The starting design was an antibody Fv modelled against a helix-turn-helix domain protein from Eubacteriales.

Target sequence: MQRRETAWERVPVVMDLSYAAILLGVSLDRLRKLAQRGEFPAFKVGKLWRVNKTDMLFYIQKQVKTS

Starting design: VH: QVQLPESGPRLVKPSETLSLTCSVSGEKIGKGFKLWTWIRQHPGKGLEWIGNILRRGLAFYSPSLKTRLTISIDTSKNQFYLRLNSATAADTAVYYCARHGKNSGDDDDGTYAMDVWGQGTTVTVSS VL: DIVMTQSPLSLPVTPGEPASISCRSSQSYVLPNGKNLIDWYLQKPGQSPQLLIYLASNRASGVPDRFSGSGSGTYFTLKISRVEAEDVGVYYCMQSPIELSTFGQGTKVEIK

Here is the predicted structure of the unmutated complex.
Amino acid sequence: MQRRETAWERVPVVMDLSYAAILLGVSLDRLRKLAQRGEFPAFKVGKLWRVNKTDMLFYIQKQVKTS
Amino acid sequence: QVQLPESGPRLVKPSETLSLTCSVSGEKIGKGFKLWTWIRQHPGKGLEWIGNILRRGLAFYSPSLKTRLTISIDTSKNQFYLRLNSATAADTAVYYCARHGKNSGDDDDGTYAMDVWGQGTTVTVSS
Amino acid sequence: DIVMTQSPLSLPVTPGEPASISCRSSQSYVLPNGKNLIDWYLQKPGQSPQLLIYLASNRASGVPDRFSGSGSGTYFTLKISRVEAEDVGVYYCMQSPIELSTFGQGTKVEIK
Repeated sequence: MQRRETAWERVPVVMDLSYAAILLGVSLDRLRKLAQRGEFPAFKVGKLWRVNKTDMLFYIQKQVKTS
Repeated sequence: QVQLPESGPRLVKPSETLSLTCSVSGEKIGKGFKLWTWIRQHPGKGLEWIGNILRRGLAFYSPSLKTRLTISIDTSKNQFYLRLNSATAADTAVYYCARHGKNSGDDDDGTYAMDVWGQGTTVTVSS
Repeated sequence: DIVMTQSPLSLPVTPGEPASISCRSSQSYVLPNGKNLIDWYLQKPGQSPQLLIYLASNRASGVPDRFSGSGSGTYFTLKISRVEAEDVGVYYCMQSPIELSTFGQGTKVEIK
């Protein structure tokens, strides 16, 4: 069946890493490892990873590939 | 090679929903971070971006259409879709689907734009 | 809202002469690596649009080297060094961020 869309306007200004992983279609483990290596634009508040909407947008823009 | 034929009813009555399908061949839409895009062109006018969608359903919509617009994706059918509710004569246009992305490969400077377009399908909204 | 303004909107040319089209954006969009998300497309009569230039200055595959793009910030230019008859059609610039892409109005290039 068709996947339900999530309109970008409804994405929060700051999100946790698990929500970012859902939107990107990657596992949380993979995204956490990318964040730990500085390859995904997340930041920590205490021990929790957070993602700014603007940084996620630039990440997606940079990752757009043809194959 | 990659092709993006558009399909759907060519005539839509006012107030009904305009529904189109883009059928992608030569590439799996469920792979990578490509944005699957809808664009339209009114008779005698320029191009207007409608919106796009990522493989898992994250969608970006034109502000002028967003209240009536849904873009959706079905990776198992290798298709993505346009629905525009409450159609009016102002929605009469040629509708194109396109792939927005860059070549995967060794550097970041590959093609980074709408490099593959469908042939377009004309939709007329008329009573 | 982003507005992309092309000039001129109509450009009659004689084959063999140069042509230049400008595009101004109401707001700059620059990637963190400094690249400008500006594309140029050509729509030949009766055809779908085709990509000419991406990231302001990069020619797409198969595009002749008589086409060149330049500019930064909010002002961009497409140049054709020697117009050929096959170059007629409508040229569009686009500022292409994925969350809100915006086309210019188009510039119709036609012979004489």

All structures and binding effects described here were predicted by computation, not measured. Binder residues carry H: for the heavy chain or L: for the light chain, target residues carry no prefix, and numbering runs sequentially along each chain.

CDR-H2 lay along the target's N-terminal segment, where H:Gly57 and H:Ala59 formed main-chain hydrogen bonds with Thr6, and H:Ala59 also with Trp8. Beside them, H:Leu58 and H:Phe60 rested against Trp8. The target's C-terminal helix met several loops: H:Phe33 touched Gln63, H:Leu35 touched Val64, H:Leu54 touched Ile60, and the light chain covered Leu57, Phe58 and Gln61.

The first step, L:Ile98 to Thr, was predicted to strongly disfavor complex formation. In CDR-L3, isoleucine had lain against Leu57, Ile60 and Gln61, with its backbone hydrogen-bonded to Gln61. Threonine still touched Leu57 and bonded to Gln61, but no longer reached Ile60, and neighboring L:Glu99 lost Leu57. A polar side chain probably suited this hydrophobic patch poorly, and isoleucine stayed.

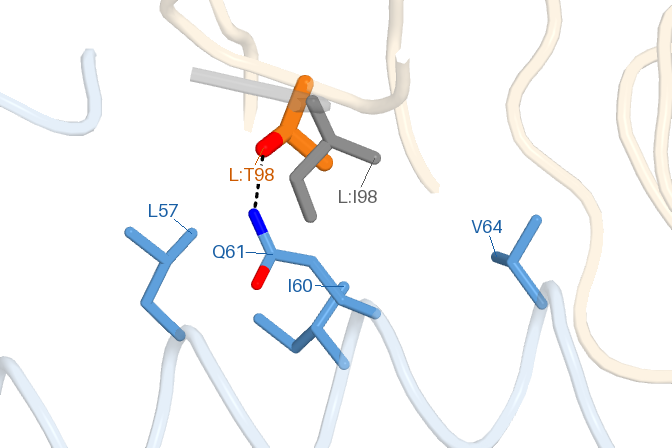
L:Ile98 to Thr, with the old side chain in gray, the new one in orange, and target residues Leu57, Ile60, Gln61 and Val64 in blue. These views use one predicted model apiece and draw its polar contacts as dashes; the description keeps to bonds found in a majority of the models.

Introduced into the same design, H:Leu58 to Glu was a large setback for predicted binding. This CDR-H2 leucine had nestled among Thr6, Trp8 and Leu23. The variant could not be placed reliably on the target, so its contacts were unknown, but burying a carboxylate among largely nonpolar groups would be expected to be costly.

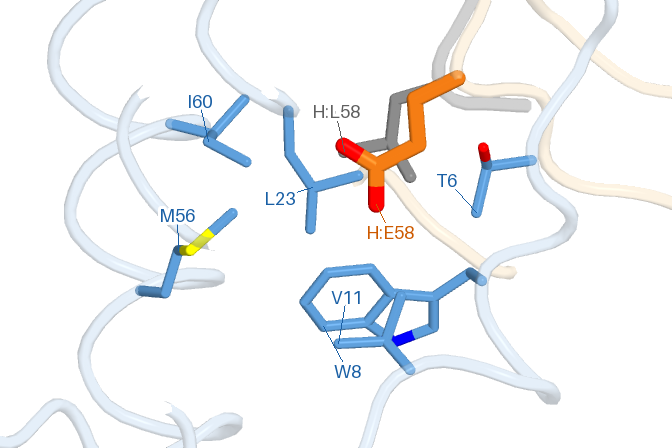
H:Leu58 to Glu, laid onto the earlier design's pose near Thr6, Trp8 and Leu23.

For H:Leu58 to Tyr, the computed verdict was a large setback. The ring kept Thr6 and Leu23 and reached Val11, but gave up Trp8, while H:Arg56 came near the like charge of Arg4. Together, the two replacements suggested that this site preferred a nonpolar side chain of moderate size, and leucine remained.

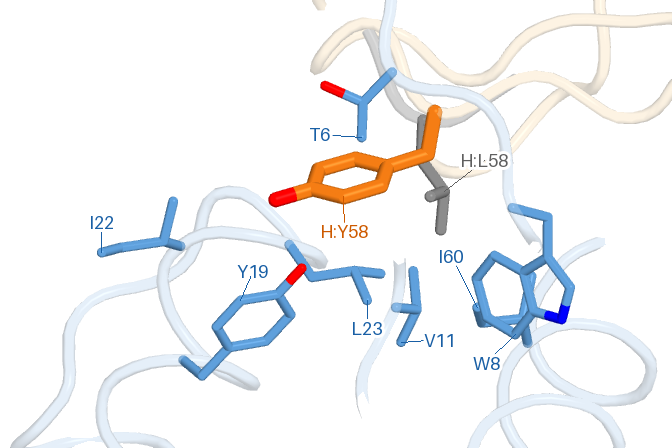
H:Leu58 to Tyr among Thr6, Trp8, Val11 and Leu23.

Once H:Leu35 to Phe, H:Ile53 to Ala, H:Phe60 to His and H:Arg99 to His were introduced, the design became a far weaker binder in the prediction. No dependable pose emerged. Previously, H:Phe60 had covered Trp8 and Leu57 and H:Leu35 had met Val64, while the other two had little or no contact. Disturbing those hydrophobic contacts may have hurt, but no single substitution could be blamed, and all were dropped.

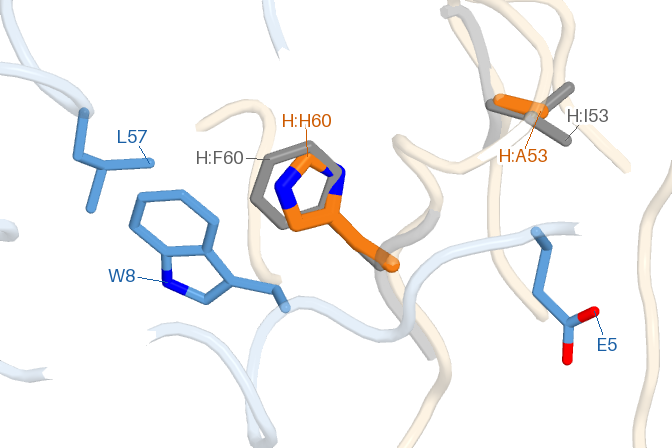
H:Phe60 to His and H:Ile53 to Ala, laid onto the earlier design's pose near Glu5, Trp8 and Leu57.

H:Tyr61 to Trp was predicted to disfavor complex formation. At the end of CDR-H2, tyrosine had touched Glu5 and Ala7 and hydrogen-bonded to Glu5. Tryptophan kept only Ala7, and H:Ala59 also lost Glu5. The bulkier indole, lacking a hydroxyl, apparently fitted this loop less well, so tyrosine was retained.

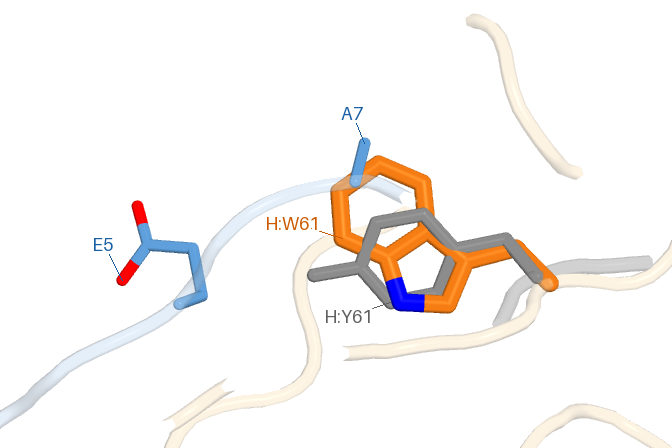
H:Tyr61 to Trp beside Glu5 and Ala7.

Introduced into the still unchanged starting design, H:Gly57 to Ile was an improvement for predicted binding. Glycine had offered only its main-chain hydrogen bond to Thr6. Isoleucine preserved that bond and laid a side chain against Arg3 and Leu23. The added burial plausibly outweighed the losses elsewhere, including the contact between H:Phe33 and Leu24. This became the best design so far.

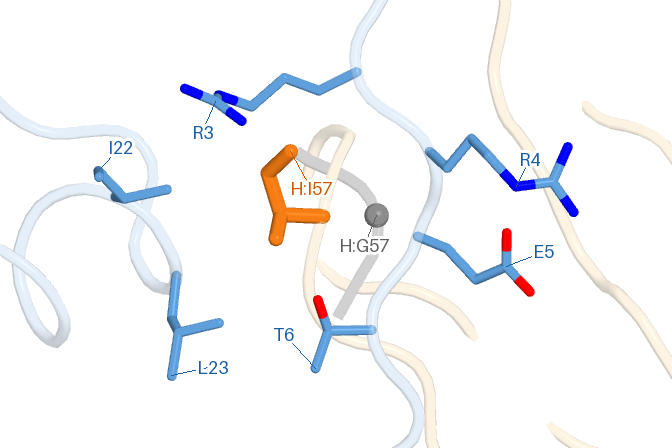
H:Gly57 to Ile near Arg3, Thr6, Ile22 and Leu23.

On that background, L:Lys35 to Thr was, in sum, a neutral change for modelled binding. The CDR-L1 lysine had no consistent partner, whereas threonine hydrogen-bonded to Lys65. Such a bond may gain little when it merely replaces bonds to water. The substitution was not kept.

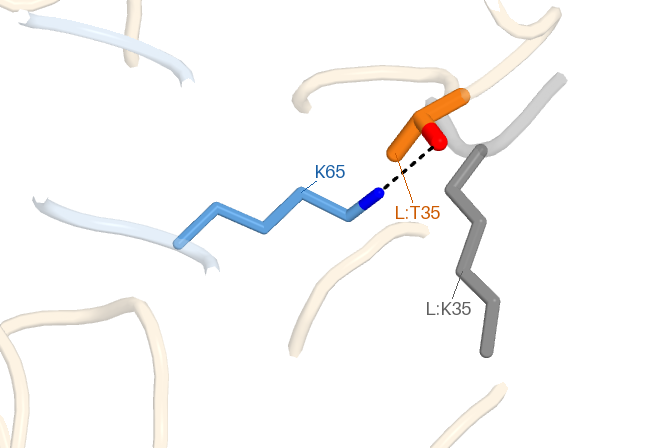
L:Lys35 to Thr beside Lys65.

Once H:Tyr112 to Trp was introduced, the binder was predicted to be neither tighter nor weaker. The CDR-H3 tyrosine had leaned on Gln61. Tryptophan did too, adding a hydrogen bond to that residue's backbone and a contact with Val64. These extra contacts brought no evident benefit, and tyrosine stayed.

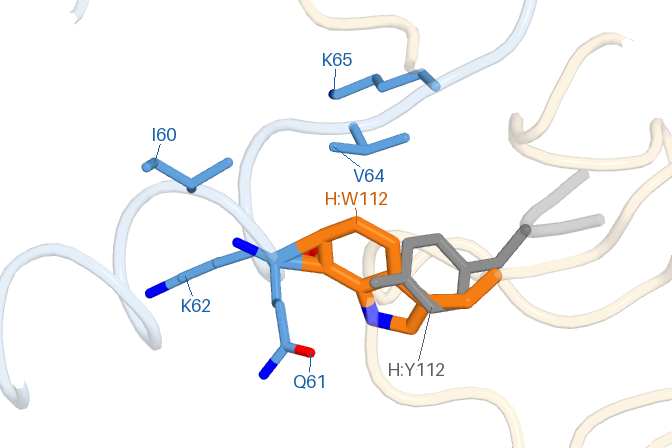
H:Tyr112 to Trp near Gln61, Val64 and Lys65.

Together, H:Ile57 to Ala, H:Ala59 to Trp, H:Gly101 to Trp and H:Lys102 to His were predicted to strongly disfavor complex formation. H:Ala57 kept Leu23 but lost Arg3, and H:Trp59 spread over Glu5, Thr6 and Ala7. In CDR-H3, H:Trp101 found no lasting partner, while H:His102 met Gln61. The main-chain pairing survived, but the binder shifted and H:Tyr61 lost its Glu5 bond and Ala7 contact. Crowding along CDR-H2 was one possible cause, and the set was discarded.

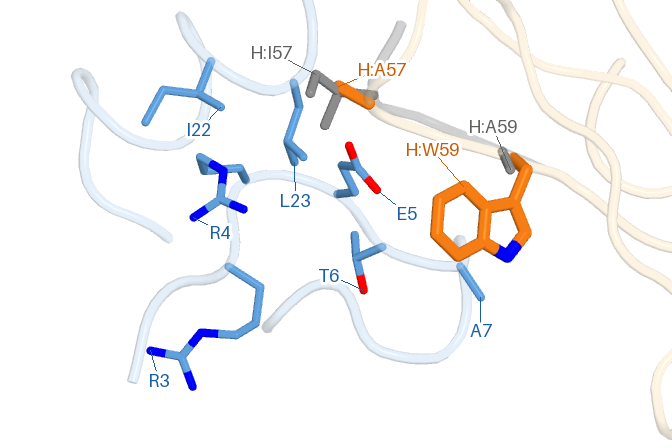
H:Ala59 to Trp and H:Ile57 to Ala near Arg3, Glu5, Thr6, Ala7 and Leu23.

Introduced as a group, H:Leu35 to Phe, H:Ile57 to Leu, L:Ser96 to Gln and L:Ile98 to Thr were a large setback for computed binding. H:Phe35 engaged Ile60 and Val64, H:Leu57 traded Leu23 for Ile22, and L:Gln96 lost serine's faint contact with Gln61. L:Thr98 only grazed the helix that isoleucine had covered. Because that threonine had been harmful alone, it probably contributed here. None of the four was kept.

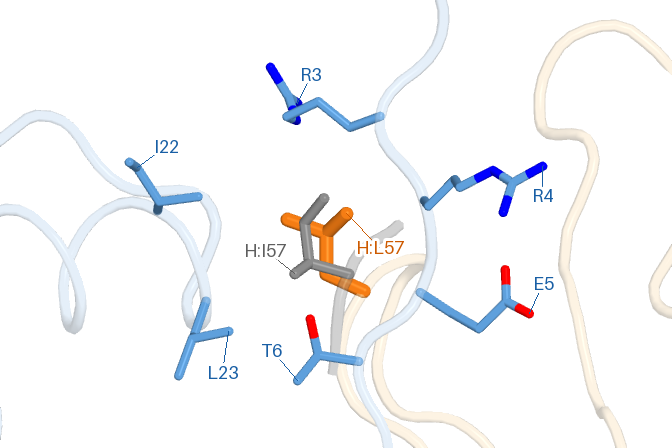
H:Ile57 to Leu near Arg3, Thr6, Ile22 and Leu23.

For L:Pro32 to Arg, the predicted result was an improvement. This CDR-L1 proline had rested on Phe58. Arginine maintained that contact and formed a salt bridge with Asp55, while the pose adjusted and H:Phe33 regained Leu24. A long aliphatic stem ending in a positive charge seemed well matched to an aromatic ring beside an acid. Carrying H:Ile57 and L:Arg32, this became the best design so far.

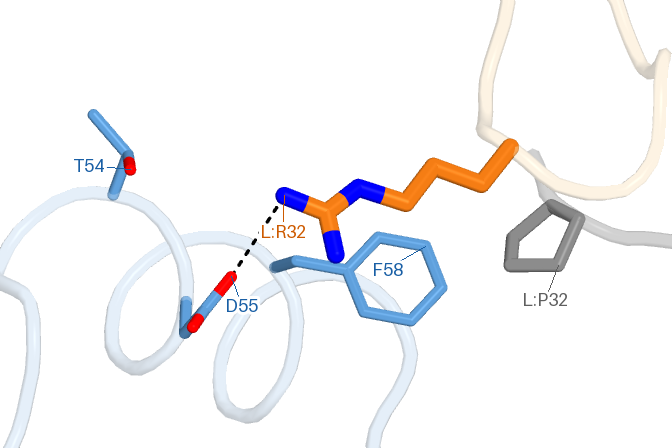
L:Pro32 to Arg beside Thr54, Asp55 and Phe58.

Once H:Asp108 to Leu, H:Gly110 to Ser, H:Tyr112 to Leu and L:Ser96 to Pro were added, the modelled binder became weaker. All four original residues had only brushed the C-terminal helix. H:Ser110 now bonded to the Lys62 backbone and H:Leu112 sat against Gln61, while H:Leu108 and L:Pro96 had no stable contact. The contacts did not explain the decline, and the group was set aside.

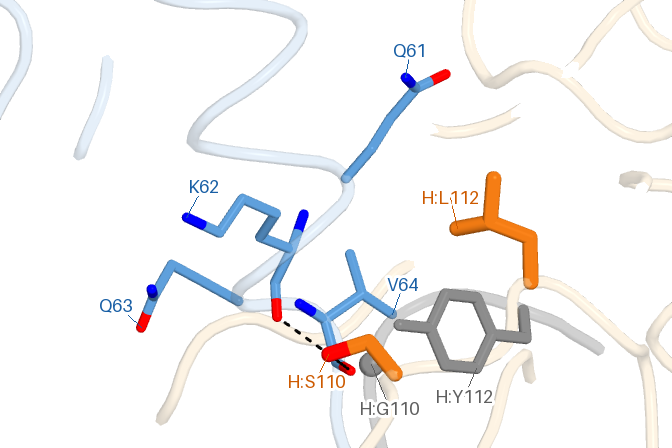
H:Gly110 to Ser and H:Tyr112 to Leu near Gln61, Lys62, Gln63 and Val64.

L:Leu37 to Gly was computed to disfavor complex formation. Removing this CDR-L1 side chain erased its contact with Gln61, and the backbone of L:Ile98 lost its hydrogen bond to the same residue. A new bond from L:Tyr29 to Gln61 apparently did not compensate. Leucine, which may have helped seat the glutamine between the light-chain loops, was retained.

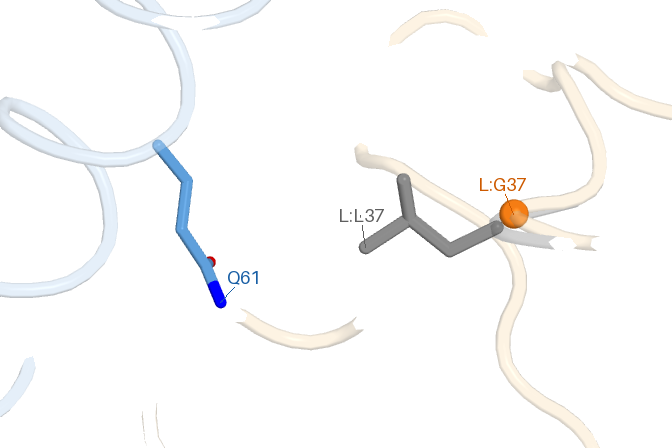
L:Leu37 to Gly beside Gln61.

Introduced into the best design so far, H:Ile53 to Ala, H:Leu54 to Ile, H:Asp109 to Tyr and H:Gly110 to Leu were a major setback for predicted binding. H:Ile54 scarcely reached Ile60, which leucine had contacted well. H:Ala53 and H:Leu110 lost marginal contacts, while H:Tyr109 gained Lys62. Altered branching at H:54 may have loosened the hydrophobic fit, although this step did not isolate it. The variant was dropped.

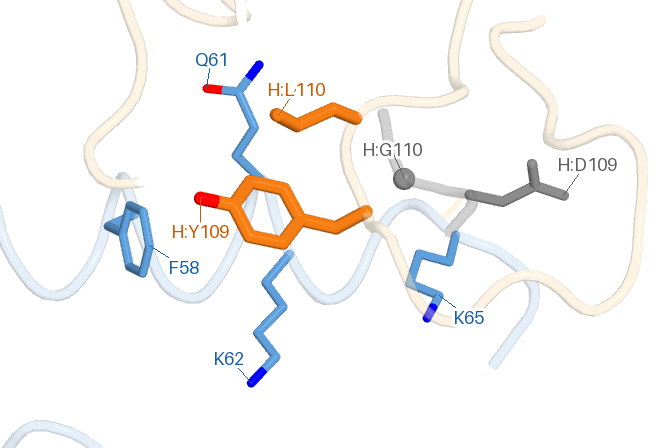
H:Asp109 to Tyr and H:Gly110 to Leu near Phe58, Gln61, Lys62 and Lys65, with the old binder laid onto the new pose.

Taken together, H:Arg56 to Asp, H:Asp106 to Trp, H:Gly110 to Asn and L:Tyr29 to His amounted to a large predicted setback. None of these positions had firmly engaged the target in the best design so far, and afterward only H:Asp56 came near it, skimming Arg4 and Glu5. Direct contacts therefore offered no explanation, and nothing was carried forward.

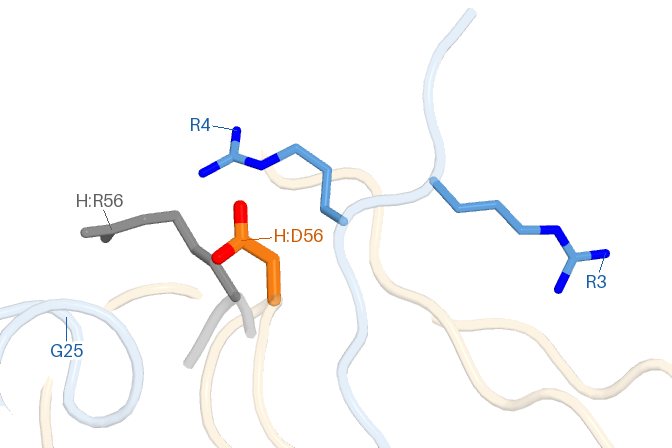
H:Arg56 to Asp near Arg3, Arg4 and Gly25.

Once H:Lys102 to Pro, H:Ala113 to Tyr, L:Pro97 to Asn and L:Ile98 to Val were introduced, the binder was predicted to be tighter. The two CDR-H3 positions had lacked regular partners. Now both met Val64, and H:Tyr113 also lay against Lys65. L:Asn97, like proline, only grazed Gln61. L:Val98 lost the backbone bond to Gln61 but, unlike the similarly sized threonine, still covered Leu57, Ile60 and Gln61, suggesting that nonpolar character mattered there.

The pose also shifted: L:Asp39 formed a salt bridge with Lys65, while H:Phe60 left Leu57 and H:Tyr61 lost its Glu5 bond. Fuller enclosure of the helix end may have supplied the gain, but credit belonged to the group. All four substitutions entered the best design so far.

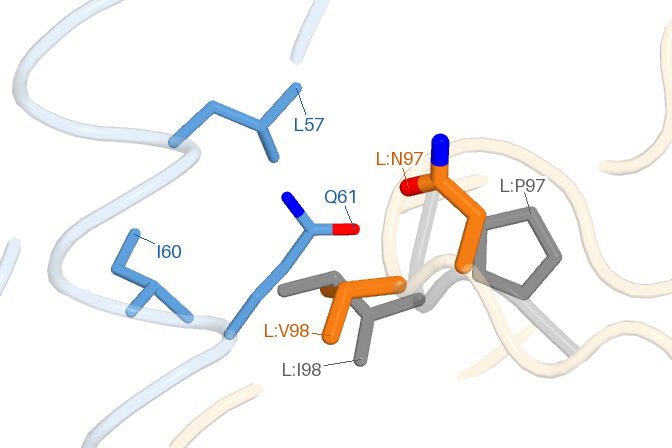
L:Ile98 to Val and L:Pro97 to Asn beside Leu57, Ile60 and Gln61.

H:Phe33 to Ile was predicted to disfavor complex formation. The CDR-H1 ring had by now spanned Leu24, Tyr59 and Gln63, whereas isoleucine reached only Gln63. The smaller, branched side chain probably could not bridge the two target helices, and phenylalanine stayed.

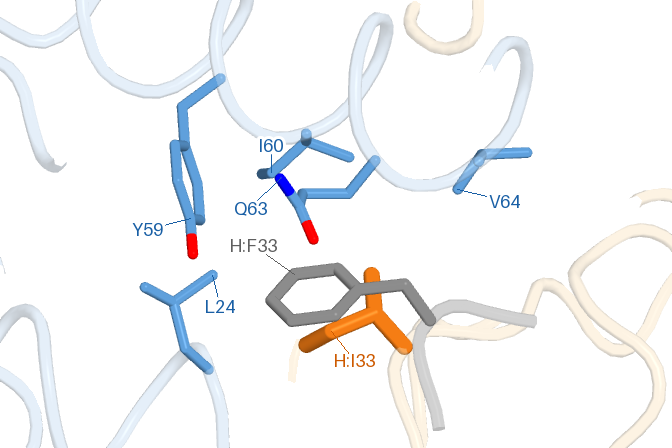
H:Phe33 to Ile among Leu24, Tyr59 and Gln63.

Introduced together, L:Val30 to Leu, L:Leu31 to Gly, L:Arg32 to Tyr and L:Asn58 to Gln were a large setback for modelled binding. L:Tyr32 touched Phe58 and Lys62 and made a backbone hydrogen bond to Gln61, but the Asp55 salt bridge was gone. L:Gly31 gave up leucine's close contact with Gln61, and the other two positions lost faint contacts. H:Tyr113 also parted from Val64 and Lys65. Several of these losses may have contributed, and the set was rejected.

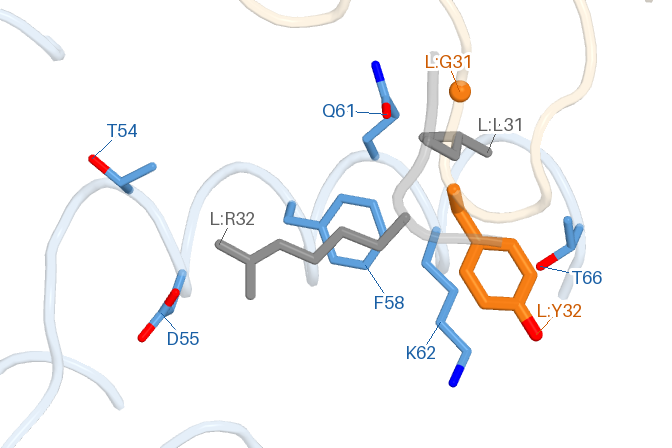
L:Arg32 to Tyr and L:Leu31 to Gly near Asp55, Phe58, Gln61 and Lys62.

The best design overall combined H:Gly57 to Ile, H:Lys102 to Pro, H:Ala113 to Tyr, L:Pro32 to Arg, L:Pro97 to Asn and L:Ile98 to Val. It was predicted to bind far better than the starting design, and its interface was modelled with confidence.

Final design: VH: QVQLPESGPRLVKPSETLSLTCSVSGEKIGKGFKLWTWIRQHPGKGLEWIGNILRRILAFYSPSLKTRLTISIDTSKNQFYLRLNSATAADTAVYYCARHGPNSGDDDDGTYYMDVWGQGTTVTVSS VL: DIVMTQSPLSLPVTPGEPASISCRSSQSYVLRNGKNLIDWYLQKPGQSPQLLIYLASNRASGVPDRFSGSGSGTYFTLKISRVEAEDVGVYYCMQSNVELSTFGQGTKVEIK

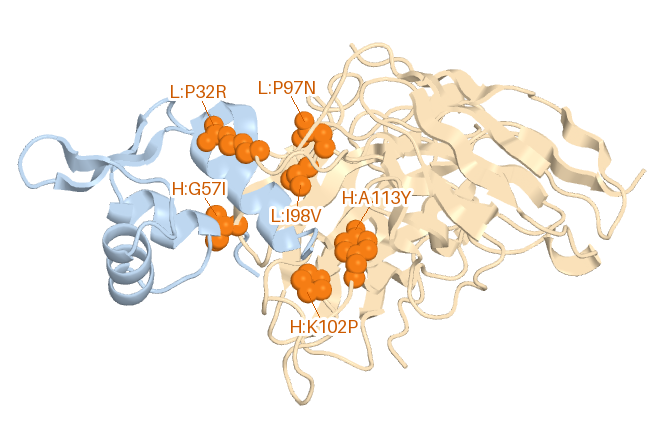
The whole final complex, with the target in pale blue, the binder in pale orange, and side chains that differ from the start as orange spheres.

Against this target, the predictions favored a binder that held both the N-terminal segment and the C-terminal helix. At the first site, this meant main-chain pairing of H:57 and H:59 with Thr6 and Trp8, isoleucine at H:57 against Leu23, leucine at H:58 between Trp8 and Leu23, and tyrosine at H:61 beside Ala7. H:Phe60 added further cover for Trp8.

Along the helix, they favored arginine at L:32 for Asp55 and Phe58, an aromatic ring at H:33 reaching across to Leu24, leucine at L:37, and a branched nonpolar residue at L:98 over Leu57 and Ile60. H:Leu54 and L:Leu31 also lined this helix, and H:Pro102 and H:Tyr113 enclosed its end, where L:Asp39 paired with Lys65, although none of these was tested alone.

The predictions argued against negative charge or a large ring at H:58, a polar residue at L:98, and smaller side chains at H:33 or L:37. Extra hydrogen bonds from L:35 or H:112 brought no predicted gain. The single substitutions that helped each preserved an existing interaction while adding a chemically well-matched one.